# Design review: a minibinder for a Halobacteria acetyltransferase

The target is an acetyltransferase from Halobacteria.

Target sequence: MSRPTFIECDRLELKPPEEDDIEFLREGVNHPKVRQYISLFSTPYTEDRYRDELWPREHDGDNVSLLVIPNDGDFSGEPIGSVQLYPIIHTDGYANFGVWFHPKAWGEGYALEASAHLFEYGFQDLRLHRISATTMAPNEDSTSLCERLGFVHEGTARQAQFANGEYVDVERYGLLAEEWEGTSEVLET

Starting binder: MFFMMDERALNYAKFKVAVYKLLKARFPGLTDPADIFAAFRDLYYNDREAARRIYKEARDQLRAAGIELDLEKNKKALFGSVGVDPFDPEFDD

Predicted complex (target, then binder):
């Protein structure tokens, strides 16, 4: 059964997840390389646990969570990651940005492409005023993504999380609607 | 390595799941998560005290589990998402 396309990108389509996608999403939260920078996913997610604790949030007006699905190449038609705005606080014009990609799809520029189109939707269609993000300092790819999306660094929570045997800084970012340069500009760099 | 998730957003997610489970237990005939969250909106308008009890119980469960909640942001997010007044003072702590 095909998923409807919610946002059409250049090499990608962003589509709402369906029940058949639970196994892909569950693989992500269990994957050692994906979860290493999320301390709250330190315990395994069985299918039942995922369905009980994480799946219900996918079906609500405070969440735009979309599978990233390439439209050509080796993974054409298959999910390779997820991008989200969550939670959305409509009265404040605010959302938090989340993203993960399966390691099989790293290094192809997919995160930047998917995220830029998500932000265009968020600023234009949802009329967001501000999108926020955080990264663990050792996660250089996420820091680079935030910089390329045009985020402004707003502060450091010193040694606020634990990863790879040590306490690490957490970097905080914000992006205002007036600072958003548009998808075409972001992707040209 | 492209994984970014704010702990406060994850704690809100846990709060929302607690609300969902309480609603599902109260309305066992509803199976679609969207219908289950719509039931909170219906309680809000038709049995406000029942809505308050579900909200408070979810909050208390997470506090008992040691999970920090931003109560004002959580109320704004949940209530906005289900289409009820995010500024309703009857749900302030």
């Amino acid at each position: 059964m095909s998923r409807p396309t919610f946002i059409e990108c250049d090499r990608l389509e962003l589509k709402p997840p369906e029940e058949d996608d639970i196994e892909f999403l569950r693989e992500g939260v269990n994957h050692p390389k994906v979860r290493q920078y999320i301390s709250l996913f330190s315990t395994p997610y069985t299918e039942d646990r995922y369905r009980d604790e994480l799946w219900p949030r996918e079906h609500d007006g405070d969440n735009v969570s979309l599978l990233v699905i390439p439209n050509d190449g080796d993974f054409s038609g298959e999910p390779i990651g997820s991008v989200q705005l969550y939670p959305i606080i409509h009265t404040d014009g605010y959302a938090n940005f989340g993203v993960w990609f399966h390691p099989k799809a790293w290094g192809e520029g997919y995160a930047l492409e998917a995220s830029a189109h998500l932000f265009e939707y968020g600023f234009q269609d949802l009329r967001l005023h501000r999108i926020s993000a955080t990264t663990m300092a050792p996660n250089e790819d996420s820091t680079s993504l935030c910089e390329r999306l045009g985020f402004v660094h707003e502060g450091t929570a010193r040694q606020a999380q634990f990863a790879n045997g040590e306490y690490v800084d957490v970097e905080r970012y914000g992006l205002l609607a007036e600072e958003w340069e548009g998808t075409s500009e972001v992707l040209e760099t | 390595m492209f994984f970014m998730m704010d702990e406060r957003a994850l704690n809100y997610a846990k709060f929302k799941v607690a609300v969902y489970k309480l609603l599902k237990a109260r309305f066992p005939g509803l199976t679609d998560p969207a219908d289950i969250f719509a039931a909170f909106r219906d309680l809000y308008y038709n049995d406000r005290e029942a809505a308050r009890r579900i909200y408070k119980e979810a909050r208390d469960q997470l506090r008992a589990a040691g999970i920090e909640l931003d109560l004002e942001k959580n109320k704004k997010a949940l209530f906005g998402s289900v289409g009820v007044d995010p500024f309703d003072p009857e749900f302030d702590d």

All structures and binding changes here are computational predictions, not measurements.

## 1. L10Q

Binder L10, in helix 1, rests against target L40. Against the starting design, L10Q likely ties on predicted binding. The glutamine only grazes target S39 and the pose shifts, so contacts gained elsewhere may offset the lost hydrophobic one. The start remains the working design.

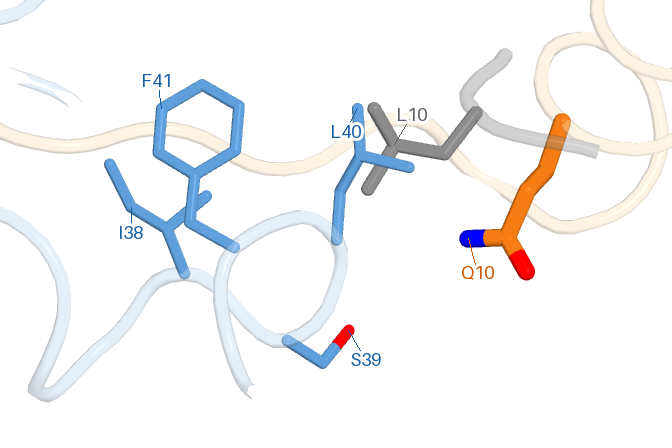
L10Q near target S39 and L40, with the old side chain gray, the new one orange and target residues blue. Each close-up shows one of several predicted models, with close polar atoms joined by dashes; the text follows the consensus of the predictions, so the two can differ.

## 2. F3M

Binder F3, in the N-terminal loop, touches target V34, I38, F41 and W100, and its backbone hydrogen-bonds to target N139. Here F3M keeps predicted binding about steady and is not adopted. Methionine loses target V34 and N139 but holds the rest, suggesting that an aromatic ring is dispensable.

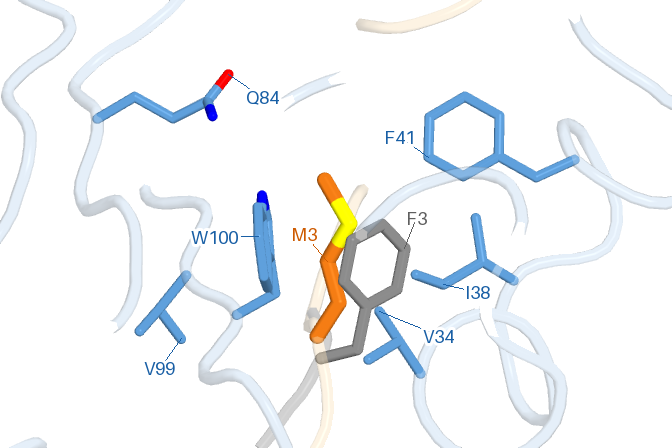
F3M among target V34, I38, F41 and W100.

## 3. K73F and S81G

In binder helix 4, K73 lies against target I89, and S81 against target G61 and D62. If both mutations were made, binding would be expected to improve greatly. This mutant becomes the working design.

F73 covers target P87, I89 and Y94, a largely nonpolar patch that plausibly suits a ring better than a charge. G81 just brushes target I88 and T91. The pose shifts, and the binder's N-terminal loop gains backbone hydrogen bonds to target V99 and T134. Neither mutation can be credited alone.

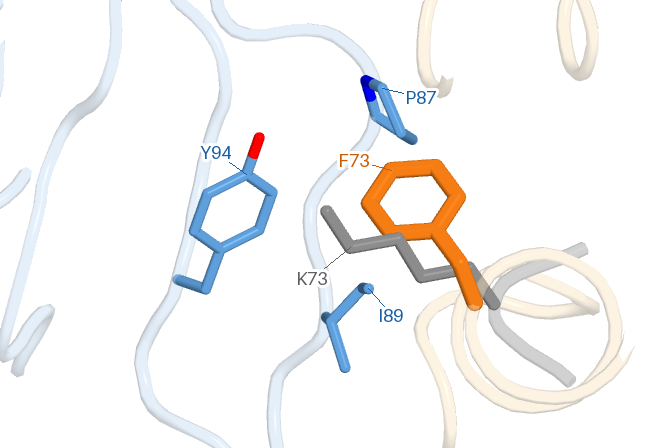
K73F beside target P87, I89 and Y94.

## 4. Y20A, K21R and K24H

In binder helix 1, Y20 contacts target D52 and P56, while K21 and K24 form salt bridges with target E53 and D52, respectively. In a word, the prediction is worse, and by a wide margin.

R21 bridges both acids, but A20 and H24 find no lasting partner. Losing the ring and the K24 charge probably outweighs whatever arginine adds. The working design stands.

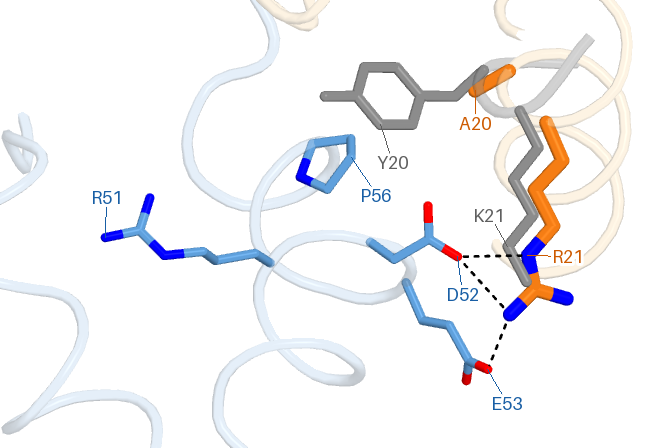
K21R and Y20A near target D52, E53 and P56.

## 5. F3M and M4N

Binder F3 now leans on target V99 and pairs with its backbone, while binder M4 pairs with the backbone of target T134. The status of this mutant is predicted affinity roughly retained, so the working design stays.

M3 reaches into a pocket lined by target F97, G98, V99, T135, S142 and C146, and N4 adds a hydrogen bond to target Q161. Both backbone pairings survive. A lost backbone bond between binder G80 and target H90 may cancel the gains.

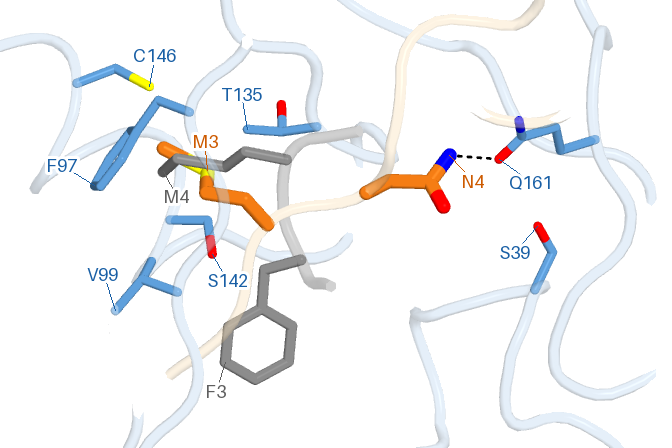
F3M and M4N with target F97, V99, C146 and Q161.

## 6. F2D and Y12P

Binder F2, in the N-terminal loop, lightly touches target I38, V99 and W100. Binder Y12, in helix 1, sits against target Y86 and P87. Predicted binding after F2D and Y12P is far weaker, and both are dropped.

The mutant cannot be placed reliably, so its contacts are unknown. Aspartate brings charge toward a hydrophobic surface, and proline tends to break helices. Either could be responsible.

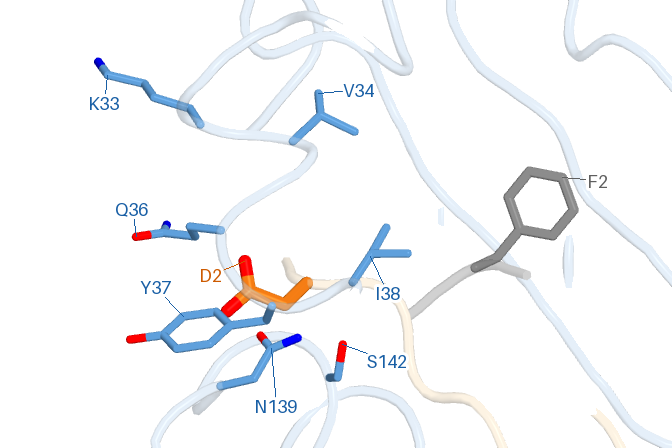
F2D laid onto the working design's pose, near target V34, Y37 and I38.

## 7. D6R, P33R and F73L

The loop backbone at binder D6 hydrogen-bonds to target N96 and T134. Binder P33, in helix 2, meets target W55 and P56, and binder F73 covers target P87, I89 and Y94. Against the working design, this mutant likely loses heavily on predicted binding and is discarded.

No dependable pose emerges. The bulky arginines may fit poorly, or leucine may cover less than the ring does, but the causes cannot be separated.

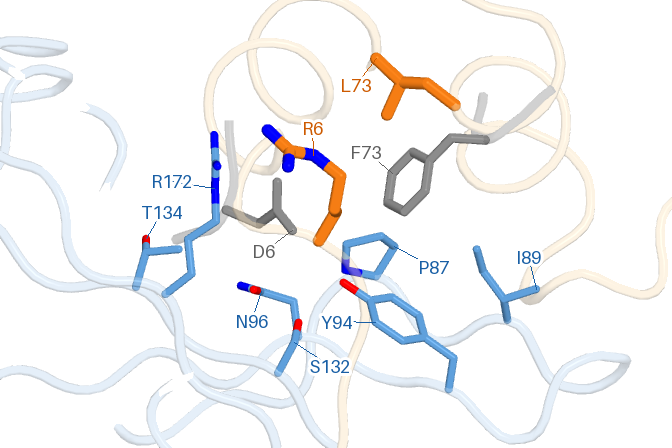
D6R and F73L laid onto the working design's pose, with target P87, I89, Y94, N96 and T134.

## 8. F3M, M4N and A13F

Binder F3 and M4 pair with the target backbone at V99 and T134, and binder A13, in helix 1, touches target R57 and Y86. Here the three mutations raise predicted binding, and all enter the working design.

M3 and N4 sit much as in mutant 5, with N4 also bonding to the backbone of target S39. F13 keeps alanine's partners and extends to target L40 and L54. Since F3M and M4N only tie without it, A13F appears to supply the gain, probably by filling hydrophobic space.

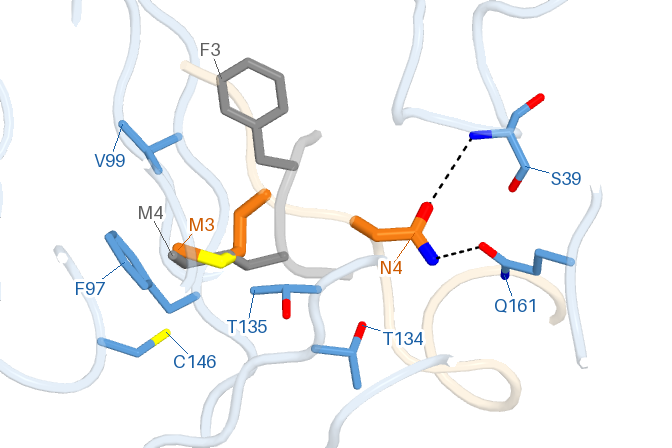
F3M and M4N near target S39, F97, V99, T134 and Q161.

## 9. F13S and K76R

Binder F13 contacts target L40, L54, R57 and Y86. Binder K76, in helix 4, touches target I89 and forms a salt bridge with target D92. If these mutations were made, binding would be expected to suffer, so neither is kept.

R76 preserves both lysine contacts, whereas S13 retains only target Y86. The missing ring is the likelier cause, in agreement with mutant 8.

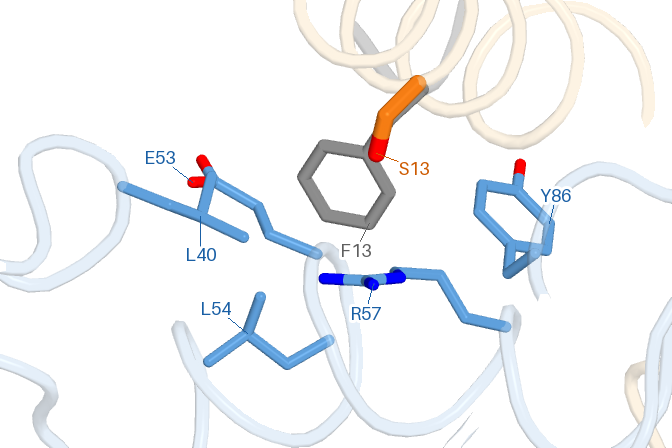
F13S among target L40, L54, R57 and Y86.

## 10. F2L, Y12H and F37H

Binder F2 now nestles among target V34, I38, F41, V99 and W100. Binder Y12 meets target Y86 and P87, and binder F37, in helix 2, meets target P56 and D60. Summed up in a word, the prediction is worse, and the working design stands.

L2 trades target F41 and V99 for W106, H12 loses target Y86, and H37 only skims target D60. Thinner hydrophobic coverage is a plausible cause, though no position is isolated.

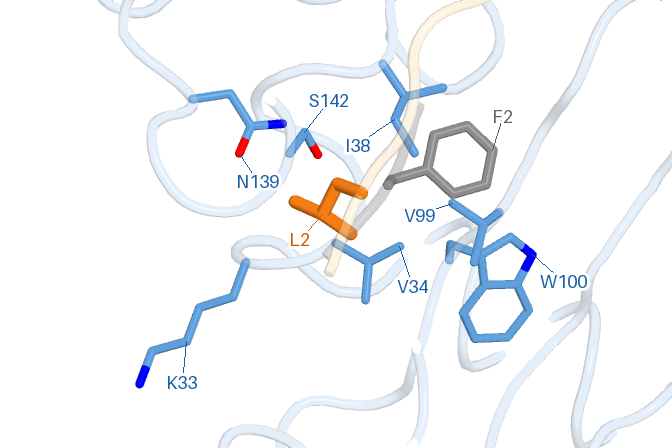
F2L near target V34, I38, V99 and W100.

## 11. F87N

Binder F87, in the C-terminal loop, has no persistent contact with the target. The status of F87N is predicted affinity improved, and it joins the working design.

N87 makes no stable contact either. Elsewhere, binder N4 gains target M136, binder M5 gains target L40, and binder Y12 hydrogen-bonds to target D62. A polar residue may suit this loop better, but local contacts do not explain the gain.

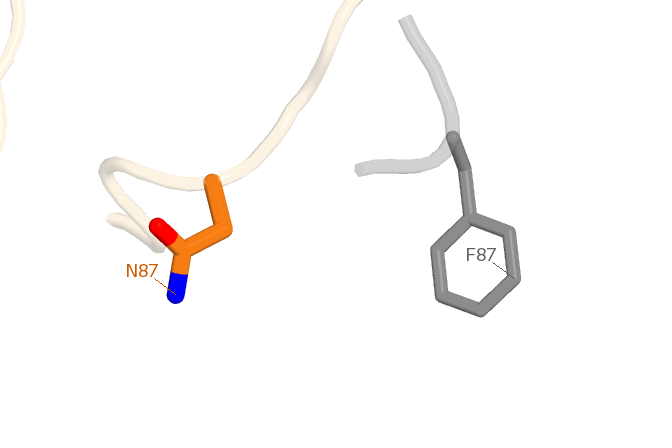
F87N with the old binder laid onto the new pose and no target residue close enough to draw.

## 12. N4L and A77V

Binder N4 hydrogen-bonds to target S39, T134 and Q161 and touches target T135 and M136. Binder A77, in helix 4, grazes target D62, P87, I88 and I89. Predicted binding after these mutations is much weaker, and neither is carried forward.

Both new side chains make broader contact, but L4 loses the hydrogen bonds to target S39 and Q161. Those bonds may not be the whole story, since nonpolar methionine is tolerated here in earlier designs. Leucine's branched shape or crowding by valine could contribute.

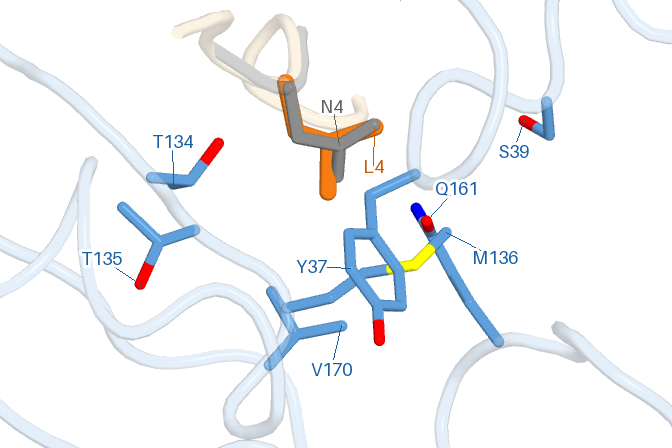
N4L with target S39, T134, M136, Q161 and V170.

## 13. F2L and P33T

Binder F2 contacts target V34, Y37, I38, W100, W106 and N139, and its backbone bonds to target N139 and S142. Binder P33 rests on target P56 and H59. Against the working design, this pair likely loses by a large margin in predicted binding and is set aside.

T33 keeps proline's partners. L2 keeps only target I38, and its backbone bonds to target V99 instead. That points to F2L as the likelier cause.

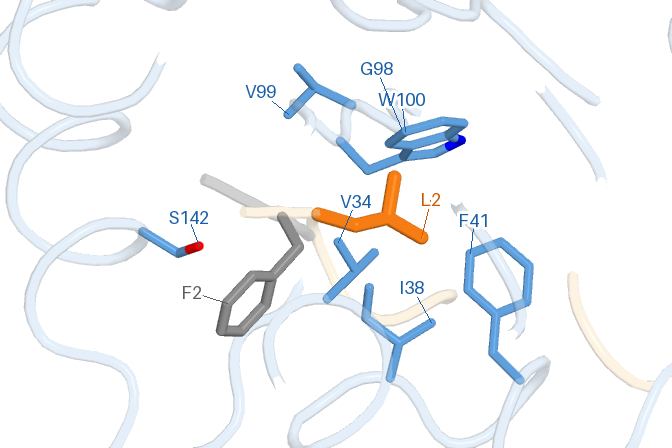
F2L beside target V34, I38, V99 and W100.

## 14. F2Y and K16G

Binder F2 occupies that same largely hydrophobic site, and binder K16, in helix 1, forms salt bridges with target D60 and D62. Here the pair sharply lowers predicted binding, leaving the working design unchanged.

Y2 keeps phenylalanine's contacts and adds a hydrogen bond to target Q36. G16 loses both salt bridges, and binder Y12 lets go of target D62. K16G is therefore the main suspect, and glycine may also loosen the helix.

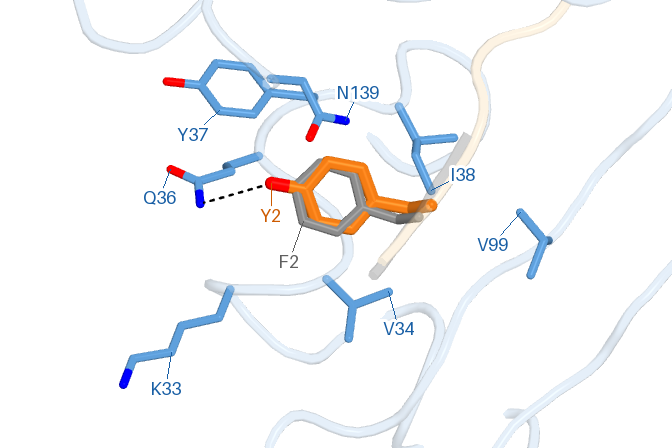
F2Y near target V34, Q36, Y37 and I38.

## 15. M3L

Binder M3 sits among target F97, G98, V99, S142 and C146, pairing with the V99 backbone. If M3L were made, binding would be expected to stay about the same. Leucine gives up only target C146, suggesting that the pocket accepts either hydrophobic shape. The working design keeps M3.

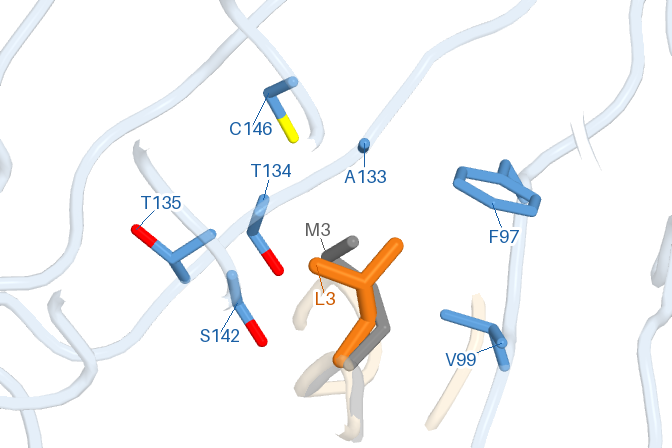
M3L among target F97, V99, S142 and C146.

## The resulting design

The best design is mutant 11, which carries F3M, M4N, A13F, K73F, S81G and F87N. It is predicted to bind far better than the start, and its interface is modelled with confidence.

Final binder: MFMNMDERALNYFKFKVAVYKLLKARFPGLTDPADIFAAFRDLYYNDREAARRIYKEARDQLRAAGIELDLEFNKKALFGGVGVDPNDPEFDD

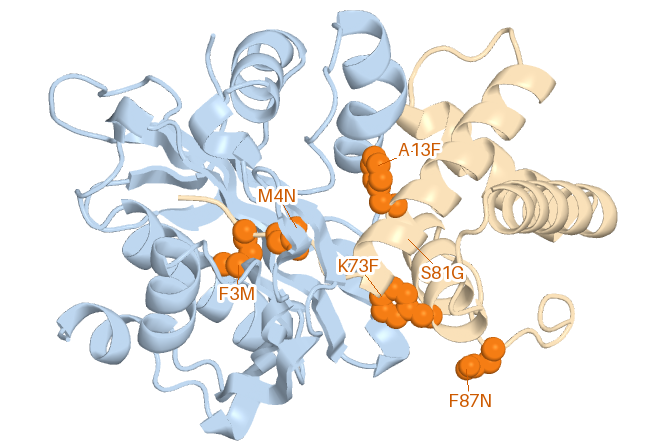
The final complex, with the target pale blue, the binder pale orange and side chains that differ from the start as orange spheres.

## What this target wants

The predictions favor an N-terminal binder loop whose backbone hydrogen-bonds to target V99, F101 and T134. In that loop they favor an aromatic ring at position 2, near target I38 and W100, and a hydrophobic side chain such as methionine or leucine at 3. Asparagine fits position 4, though it shows no clear advantage over methionine.

On the helices, the best-supported choice is phenylalanine at binder position 13, reaching target L40 and L54. Binder F73, over target P87, I89 and Y94, is favored together with binder G81. Positive side chains at binder positions 16, 21, 24 and 76 complement target D60, D62, E53, D52 and D92, while rings at binder positions 12, 20 and 37 cover target P87 and P56. Asparagine is preferred to phenylalanine at binder position 87, for unclear reasons.

The predictions disfavor shrinking the rings at binder positions 2, 13 and 20, removing the charge at 16 or 24, putting proline or glycine into helix 1, and combining N4L with A77V or D6R with P33R and F73L. These cautions all come from mutants with several mutations, so each is less certain for any single position.